# Substitutions in a nanobody against an integron-associated effector binding protein

The target is an integron-associated effector binding protein domain-containing protein from Bacillota.

Target sequence, possibly a single domain: MYKTIPGGKYAVFTHTGSLKSLPLTYQYIWGTWSLTTQEKLDGREDFELYDERFLGFYHPDSQTDIYIPVQ

Starting nanobody, numbered sequentially rather than by an antibody scheme: QLQLVESGGGLVQAGGSLRLSCTASGRALMLGWFRQGPGKEREFVASIVTYDGTTYYADSVKGRFTISRDNAKNTLYLQMNSLKSEDTAVYYCAKLRLIRGSGRFYPTEINAVWGKGTRVTVSS

This is the structural model for those sequences.
Amino acid sequence: MYKTIPGGKYAVFTHTGSLKSLPLTYQYIWGTWSLTTQEKLDGREDFELYDERFLGFYHPDSQTDIYIPVQ
Amino acid sequence: QLQLVESGGGLVQAGGSLRLSCTASGRALMLGWFRQGPGKEREFVASIVTYDGTTYYADSVKGRFTISRDNAKNTLYLQMNSLKSEDTAVYYCAKLRLIRGSGRFYPTEINAVWGKGTRVTVSS
Repeated sequence: MYKTIPGGKYAVFTHTGSLKSLPLTYQYIWGTWSLTTQEKLDGREDFELYDERFLGFYHPDSQTDIYIPVQ
Repeated sequence: QLQLVESGGGLVQAGGSLRLSCTASGRALMLGWFRQGPGKEREFVASIVTYDGTTYYADSVKGRFTISRDNAKNTLYLQMNSLKSEDTAVYYCAKLRLIRGSGRFYPTEINAVWGKGTRVTVSS
């Protein structure tokens, strides 16, 4: 099964490093950014994007993007 | 930088088989196949994660098509068996992305890189 991503505006956050530390990036997004941003969140689903910058779960140079829908 | 070159398209009778090939240069997390039939939107067919071999298939092709990759030749394959007239399409090799939402992984066409396509015609 594949998924088509709805168009529109997204705030994008790049997580660098092991996915074991991914919760820290989410702590920034929801604990800091969301409380201080001028962006208006909407009801679309947030998601993580993996591409050729992803080097494996534990790789210290691996990159993963987090997309947060905004109006 | 990344080049995708498809081959293997042609005319085949219903019930027959055909094998498509795609040579891909450059680094990709996921490679796959899409197709566009006459008067239809482009649709997902199959994909494979390059580093661990995890595969994804559209429901319409499960059990009939098999995606595989030859690491030594940097070549992606689509083995198409039990072909039907509705499989008639231009088939595209693509560099795809993977997304994770709601605890599941999905292939996606966001920022995909596309080949030029190879035509498959299934006659009755």

Every structure and binding outcome described here is computed rather than measured.

Step 1. From what the model says, R100→I in the binder likely diminishes binding. The arginine lies against target E48 and forms a salt bridge with it, while their backbones share a hydrogen bond. The isoleucine variant cannot be placed reliably, so blaming the missing charge pair is only an inference. The starting design remains the baseline.

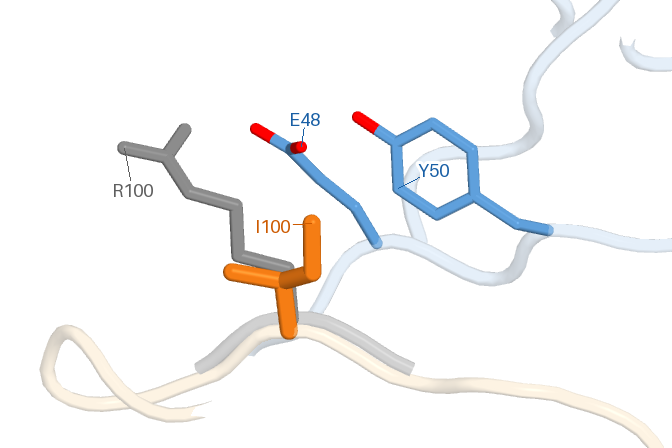
Binder R100→I beside target E48 and Y50, with the old side chain gray, the new one orange and target residues blue. These views use one predicted model apiece and draw its polar contacts as dashes; only those that persist from model to model count as bonds in the text.

Step 2. R97→N renders the binder stickier toward the target in the prediction. Arginine forms salt bridges with target D51 and E52 and rests on L49 and D51, whereas asparagine only touches D51. Binder I99 also loses contact with target K3, and binder P107 with M1 and K3. These losses do not explain the gain, but N97 enters the baseline.

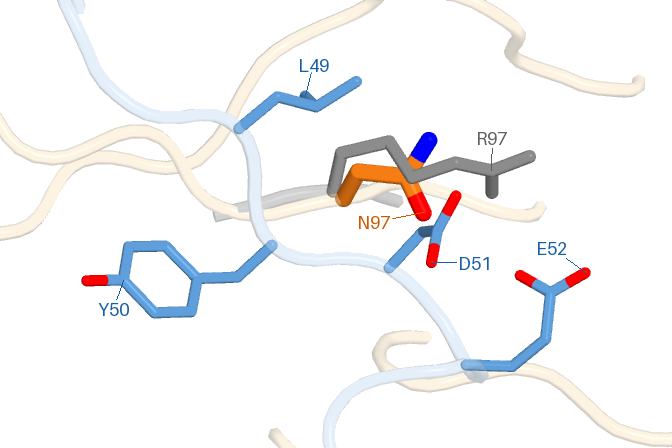
Binder R97→N with target L49, Y50, D51 and E52.

Step 3. As a result of A28→V, predicted affinity is neither gained nor lost. Alanine and valine both just graze target E52, so the added methyl groups apparently find little to engage. The baseline keeps A28.

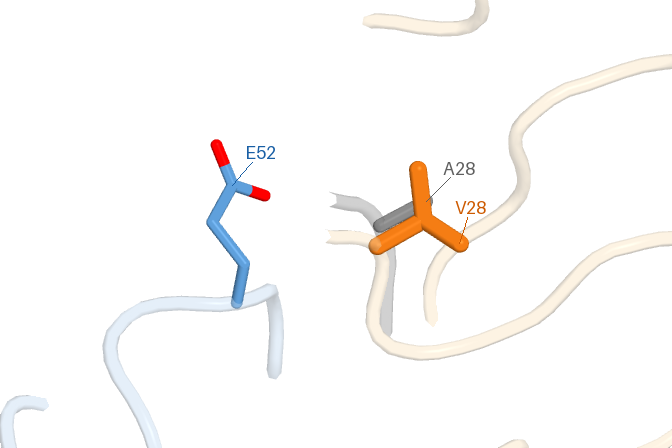
Binder A28→V with target E52.

Step 4. For the F105→R variant, computed affinity holds steady. Phenylalanine rests against target Y50, while arginine finds no lasting partner, suggesting that this aromatic contact is dispensable. The substitution is not kept.

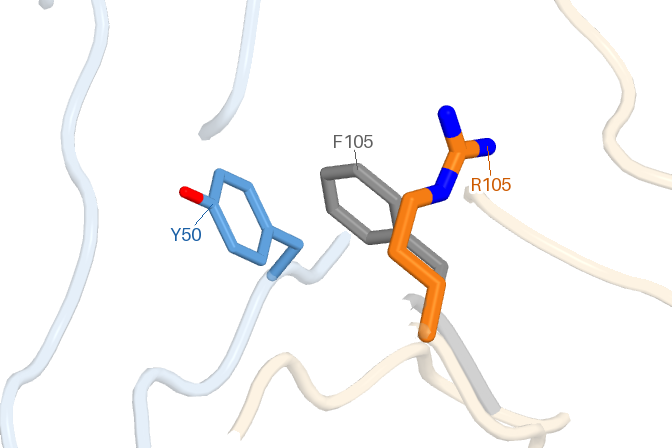
Binder F105→R with target Y50.

Step 5. Against the target, the G101→R variant is predicted to perform better than the baseline. Glycine has no persistent contact, but arginine lies along target E45 and forms a salt bridge with it. A long, positive side chain probably suits this acidic loop, and R101 is carried forward.

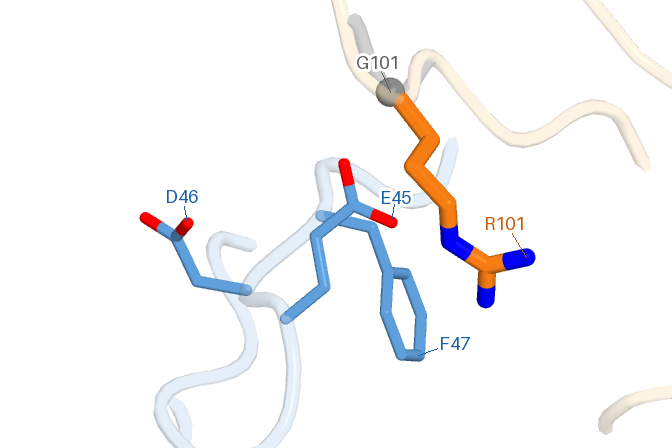
Binder G101→R with target E45, D46 and F47.

Step 6. The model indicates that A28→M with K95→S likely diminishes binding by a wide margin. Methionine, like alanine, only brushes target E52, while serine gives up the lysine's salt bridge to that residue and makes no stable contact. Lost charge is a plausible cause, but it cannot be separated from added bulk at position 28. Neither substitution is kept.

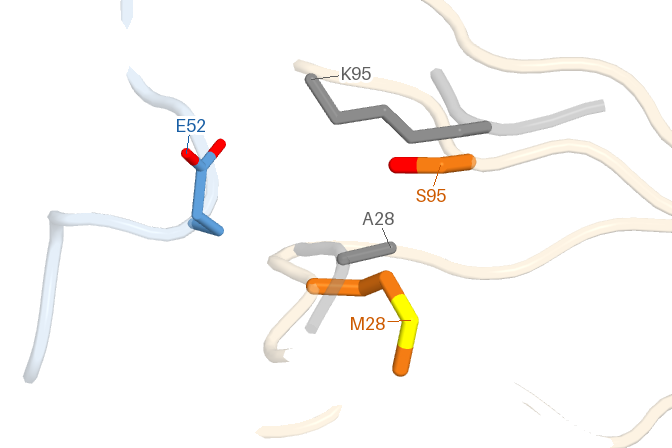
Binder K95→S and A28→M with target E52.

Step 7. A28→R leaves the modelled binder less sticky toward the target. Although target E52 offers an opposite charge, arginine merely skims it, as alanine does, and forms no salt bridge. The contacts give no clear reason for the decline, and the baseline stands.

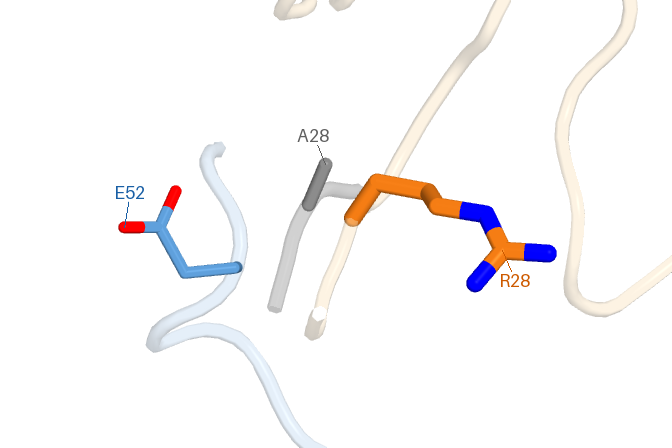
Binder A28→R with target E52.

Step 8. With L98→D and R101→I together, predicted affinity is lost. Aspartate retains the backbone hydrogen bond to target Y50. Isoleucine touches target K3, E45 and F47 but cannot form the salt bridge to E45, and binder S102 loses its hydrogen bond there too. New contacts from binder F34 and F44 to target Y2, and from binder N97 to target L49, evidently do not compensate. Both substitutions make the binder less positive against an acidic surface, so either could be responsible, and both are dropped.

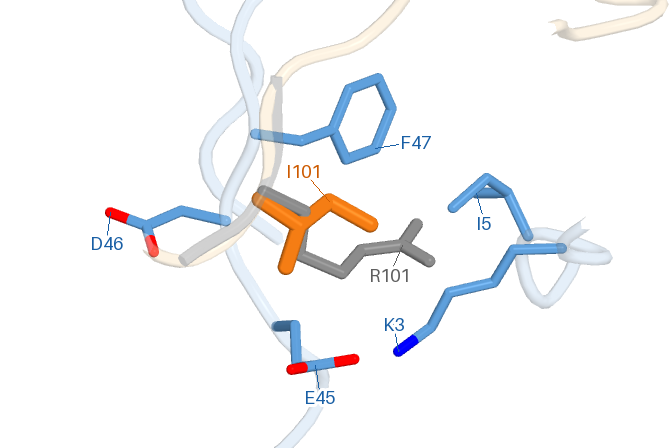
Binder R101→I with target K3, I5, E45, D46 and F47.

Step 9. For L98→Y, expected affinity stays about level. The hydrogen bond to target Y50 survives, as is reasonable for a bond between backbones. Elsewhere, binder N111 gains hydrogen bonds to target K3 and D51, while binder K95 loses its salt bridge to E52, changes that may offset each other. L98 stays.

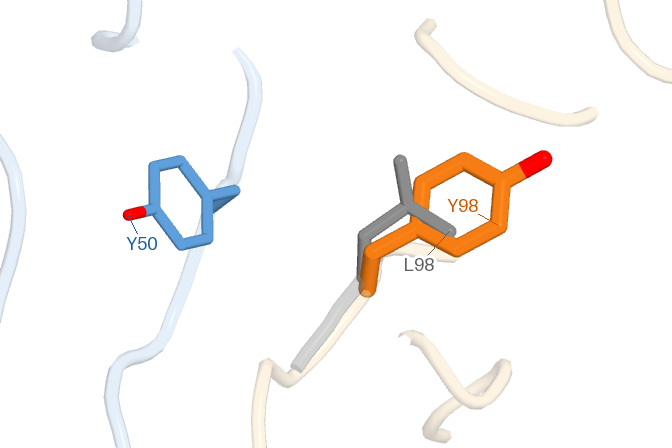
Binder L98→Y with target Y50.

Step 10. The variant carrying R27→Y and N97→E is predicted to perform far worse than the baseline. Tyrosine still leans on target E52 but lacks the arginine's hydrogen bond to its backbone. Glutamate touches target D51, as asparagine does, but brings a negative charge close to both D51 and E52. Repulsion probably contributes, although the pair does not isolate it. Neither is carried forward.

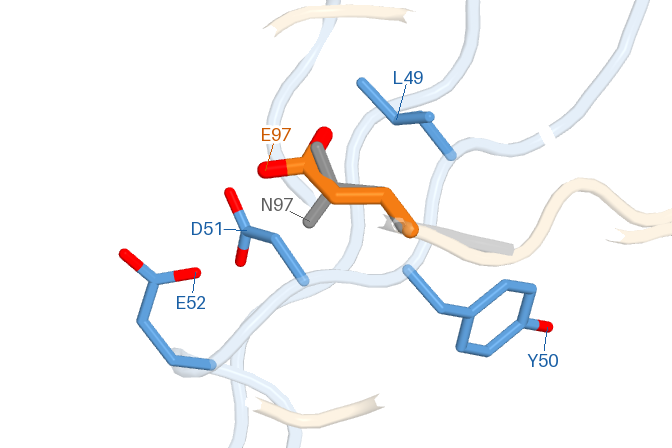
Binder N97→E with target L49, Y50, D51 and E52.

Step 11. According to the model, R101→K likely has little effect on binding. Lysine lies against target E45 and F47 without the arginine's salt bridge. A long, positive side chain near this loop may therefore matter more than one particular ion pair. The baseline retains R101.

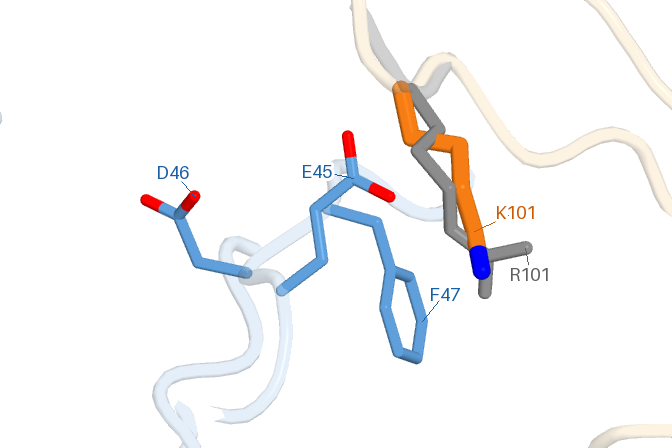
Binder R101→K with target E45, D46 and F47.

Step 12. In the prediction, R27→W makes the binder less sticky. Tryptophan keeps contact with target E52 but loses the hydrogen bond to its backbone, and binder R100 no longer lies snugly against target E48. Binder I110 does reach target Y67, and binder N111 hydrogen-bonds to K3 and D51. Both aromatic replacements at position 27 lose the same bond and the positive charge, suggesting that this acidic loop prefers arginine. R27 stays.

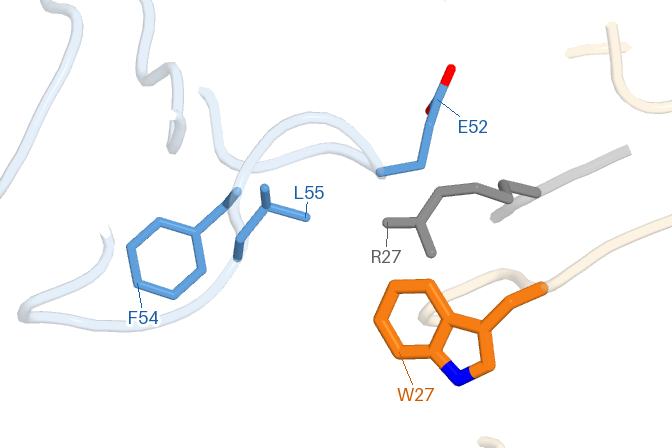
Binder R27→W with target E52, F54 and L55.

Step 13. As a result of A28→S and Y51→H, computed affinity is neither gained nor lost. The old residues only graze target E52 and F54, respectively, and the new ones make no lasting contact. As in step 9, the binder trades the K95 salt bridge for N111 hydrogen bonds to target K3 and D51, so that bridge appears replaceable. The baseline is unchanged.

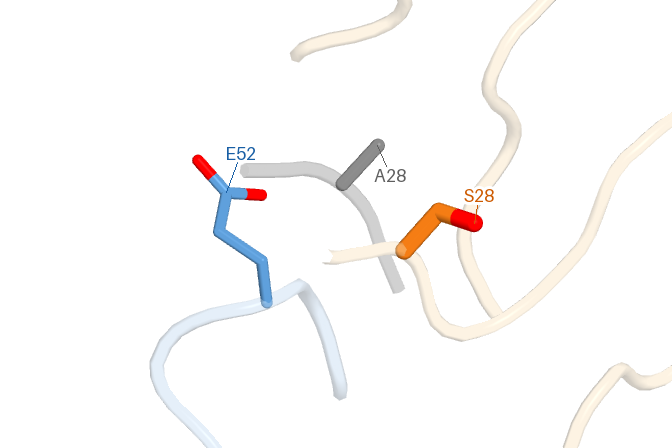
Binder A28→S with target E52.

Step 14. For the L29→D variant, predicted affinity declines. Leucine sits against target Y50 and D51, whereas aspartate holds on to neither. Binder R27 also lets go of target E52, and binder R100 loses its close fit against E48, although binder I110 and N111 gain the same contacts as in step 12. A carboxylate is probably a poor match for an aromatic ring beside another acid. L29 is retained.

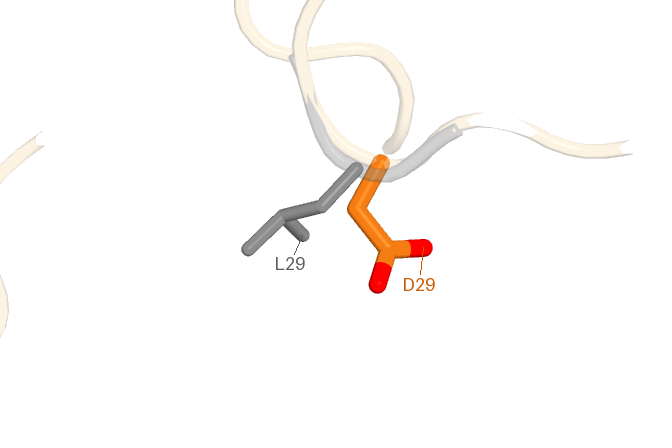
Binder L29→D, with the old binder laid onto the new pose and no target residue near enough to draw.

Step 15. The F105→W variant is expected to perform on par with the baseline. Either ring rests on target Y50, and the larger one brings no evident benefit. Together with step 4, this suggests a tolerant position. F105 stays.

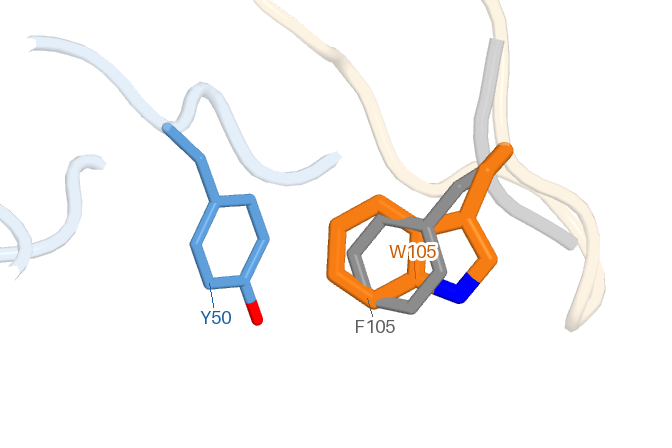
Binder F105→W with target Y50.

Step 16. From what the model says, A28→V with T50→M likely enhances binding. Position 28 still only brushes target E52, neither threonine nor methionine at binder position 50 has a stable target contact, and binder R27 stops leaning on E52. The contacts do not account for the gain. Valine alone is neutral on an earlier baseline in step 3, which hints at methionine or the combination, but T50→M is never tested alone. Both are kept.

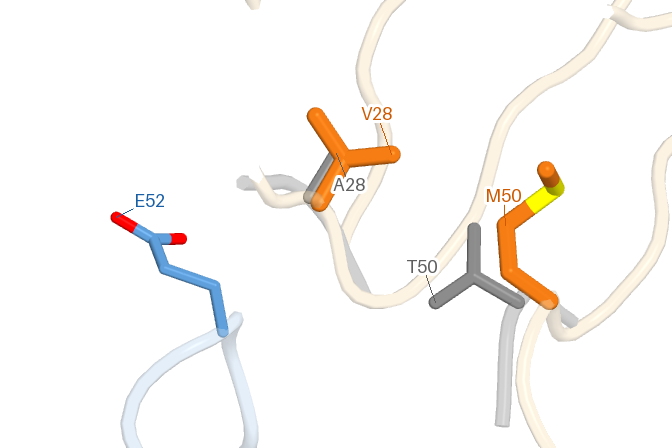
Binder A28→V and T50→M with target E52.

The best design in the series carries A28→V, T50→M, R97→N and G101→R. It is predicted to bind far better than the starting nanobody, with a confidently modelled interface.

Final sequence: QLQLVESGGGLVQAGGSLRLSCTASGRVLMLGWFRQGPGKEREFVASIVMYDGTTYYADSVKGRFTISRDNAKNTLYLQMNSLKSEDTAVYYCAKLNLIRRSGRFYPTEINAVWGKGTRVTVSS

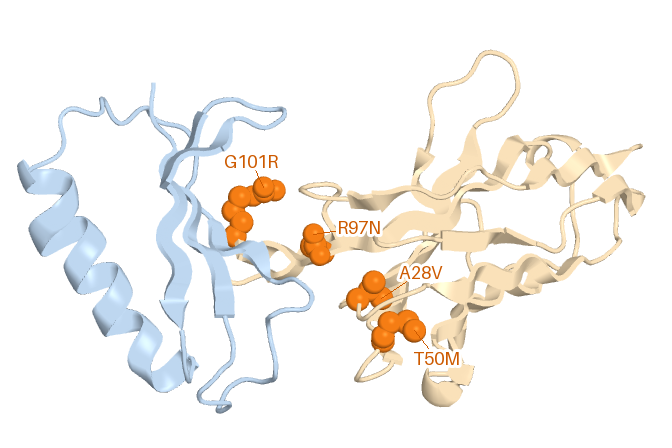
The whole final complex, with the target pale blue, the binder pale orange and side chains that differ from the start as orange spheres.

The predictions favor a binder that pairs with the target's F47–Y50 strand and complements the acidic loops at either end. Binder L98 and R100 make the backbone hydrogen bonds to target Y50 and E48. Hydrophobic side chains cover the strand, with binder I99 and I110 on target F47 and L49, and binder L29 on Y50 and neighboring D51.

Positive charge is favored at particular binder positions: arginine at 100 for target E48, arginine or lysine at 101 for E45, and arginine at 27 for the backbone of E52 and F54. Binder S102 adds a hydrogen bond to E45, and K95 seems worth keeping, though its salt bridge to E52 appears exchangeable. More charge is not always better, since asparagine outranks arginine at 97 and alanine outranks it at 28.

The predictions argue against aspartate at binder position 29, tryptophan at 27 and isoleucine at 100 and, less certainly, against an acid at 97 or 98. Position 105 tolerates both replacements tried, while V28 with M50 is favored for reasons the contacts leave open.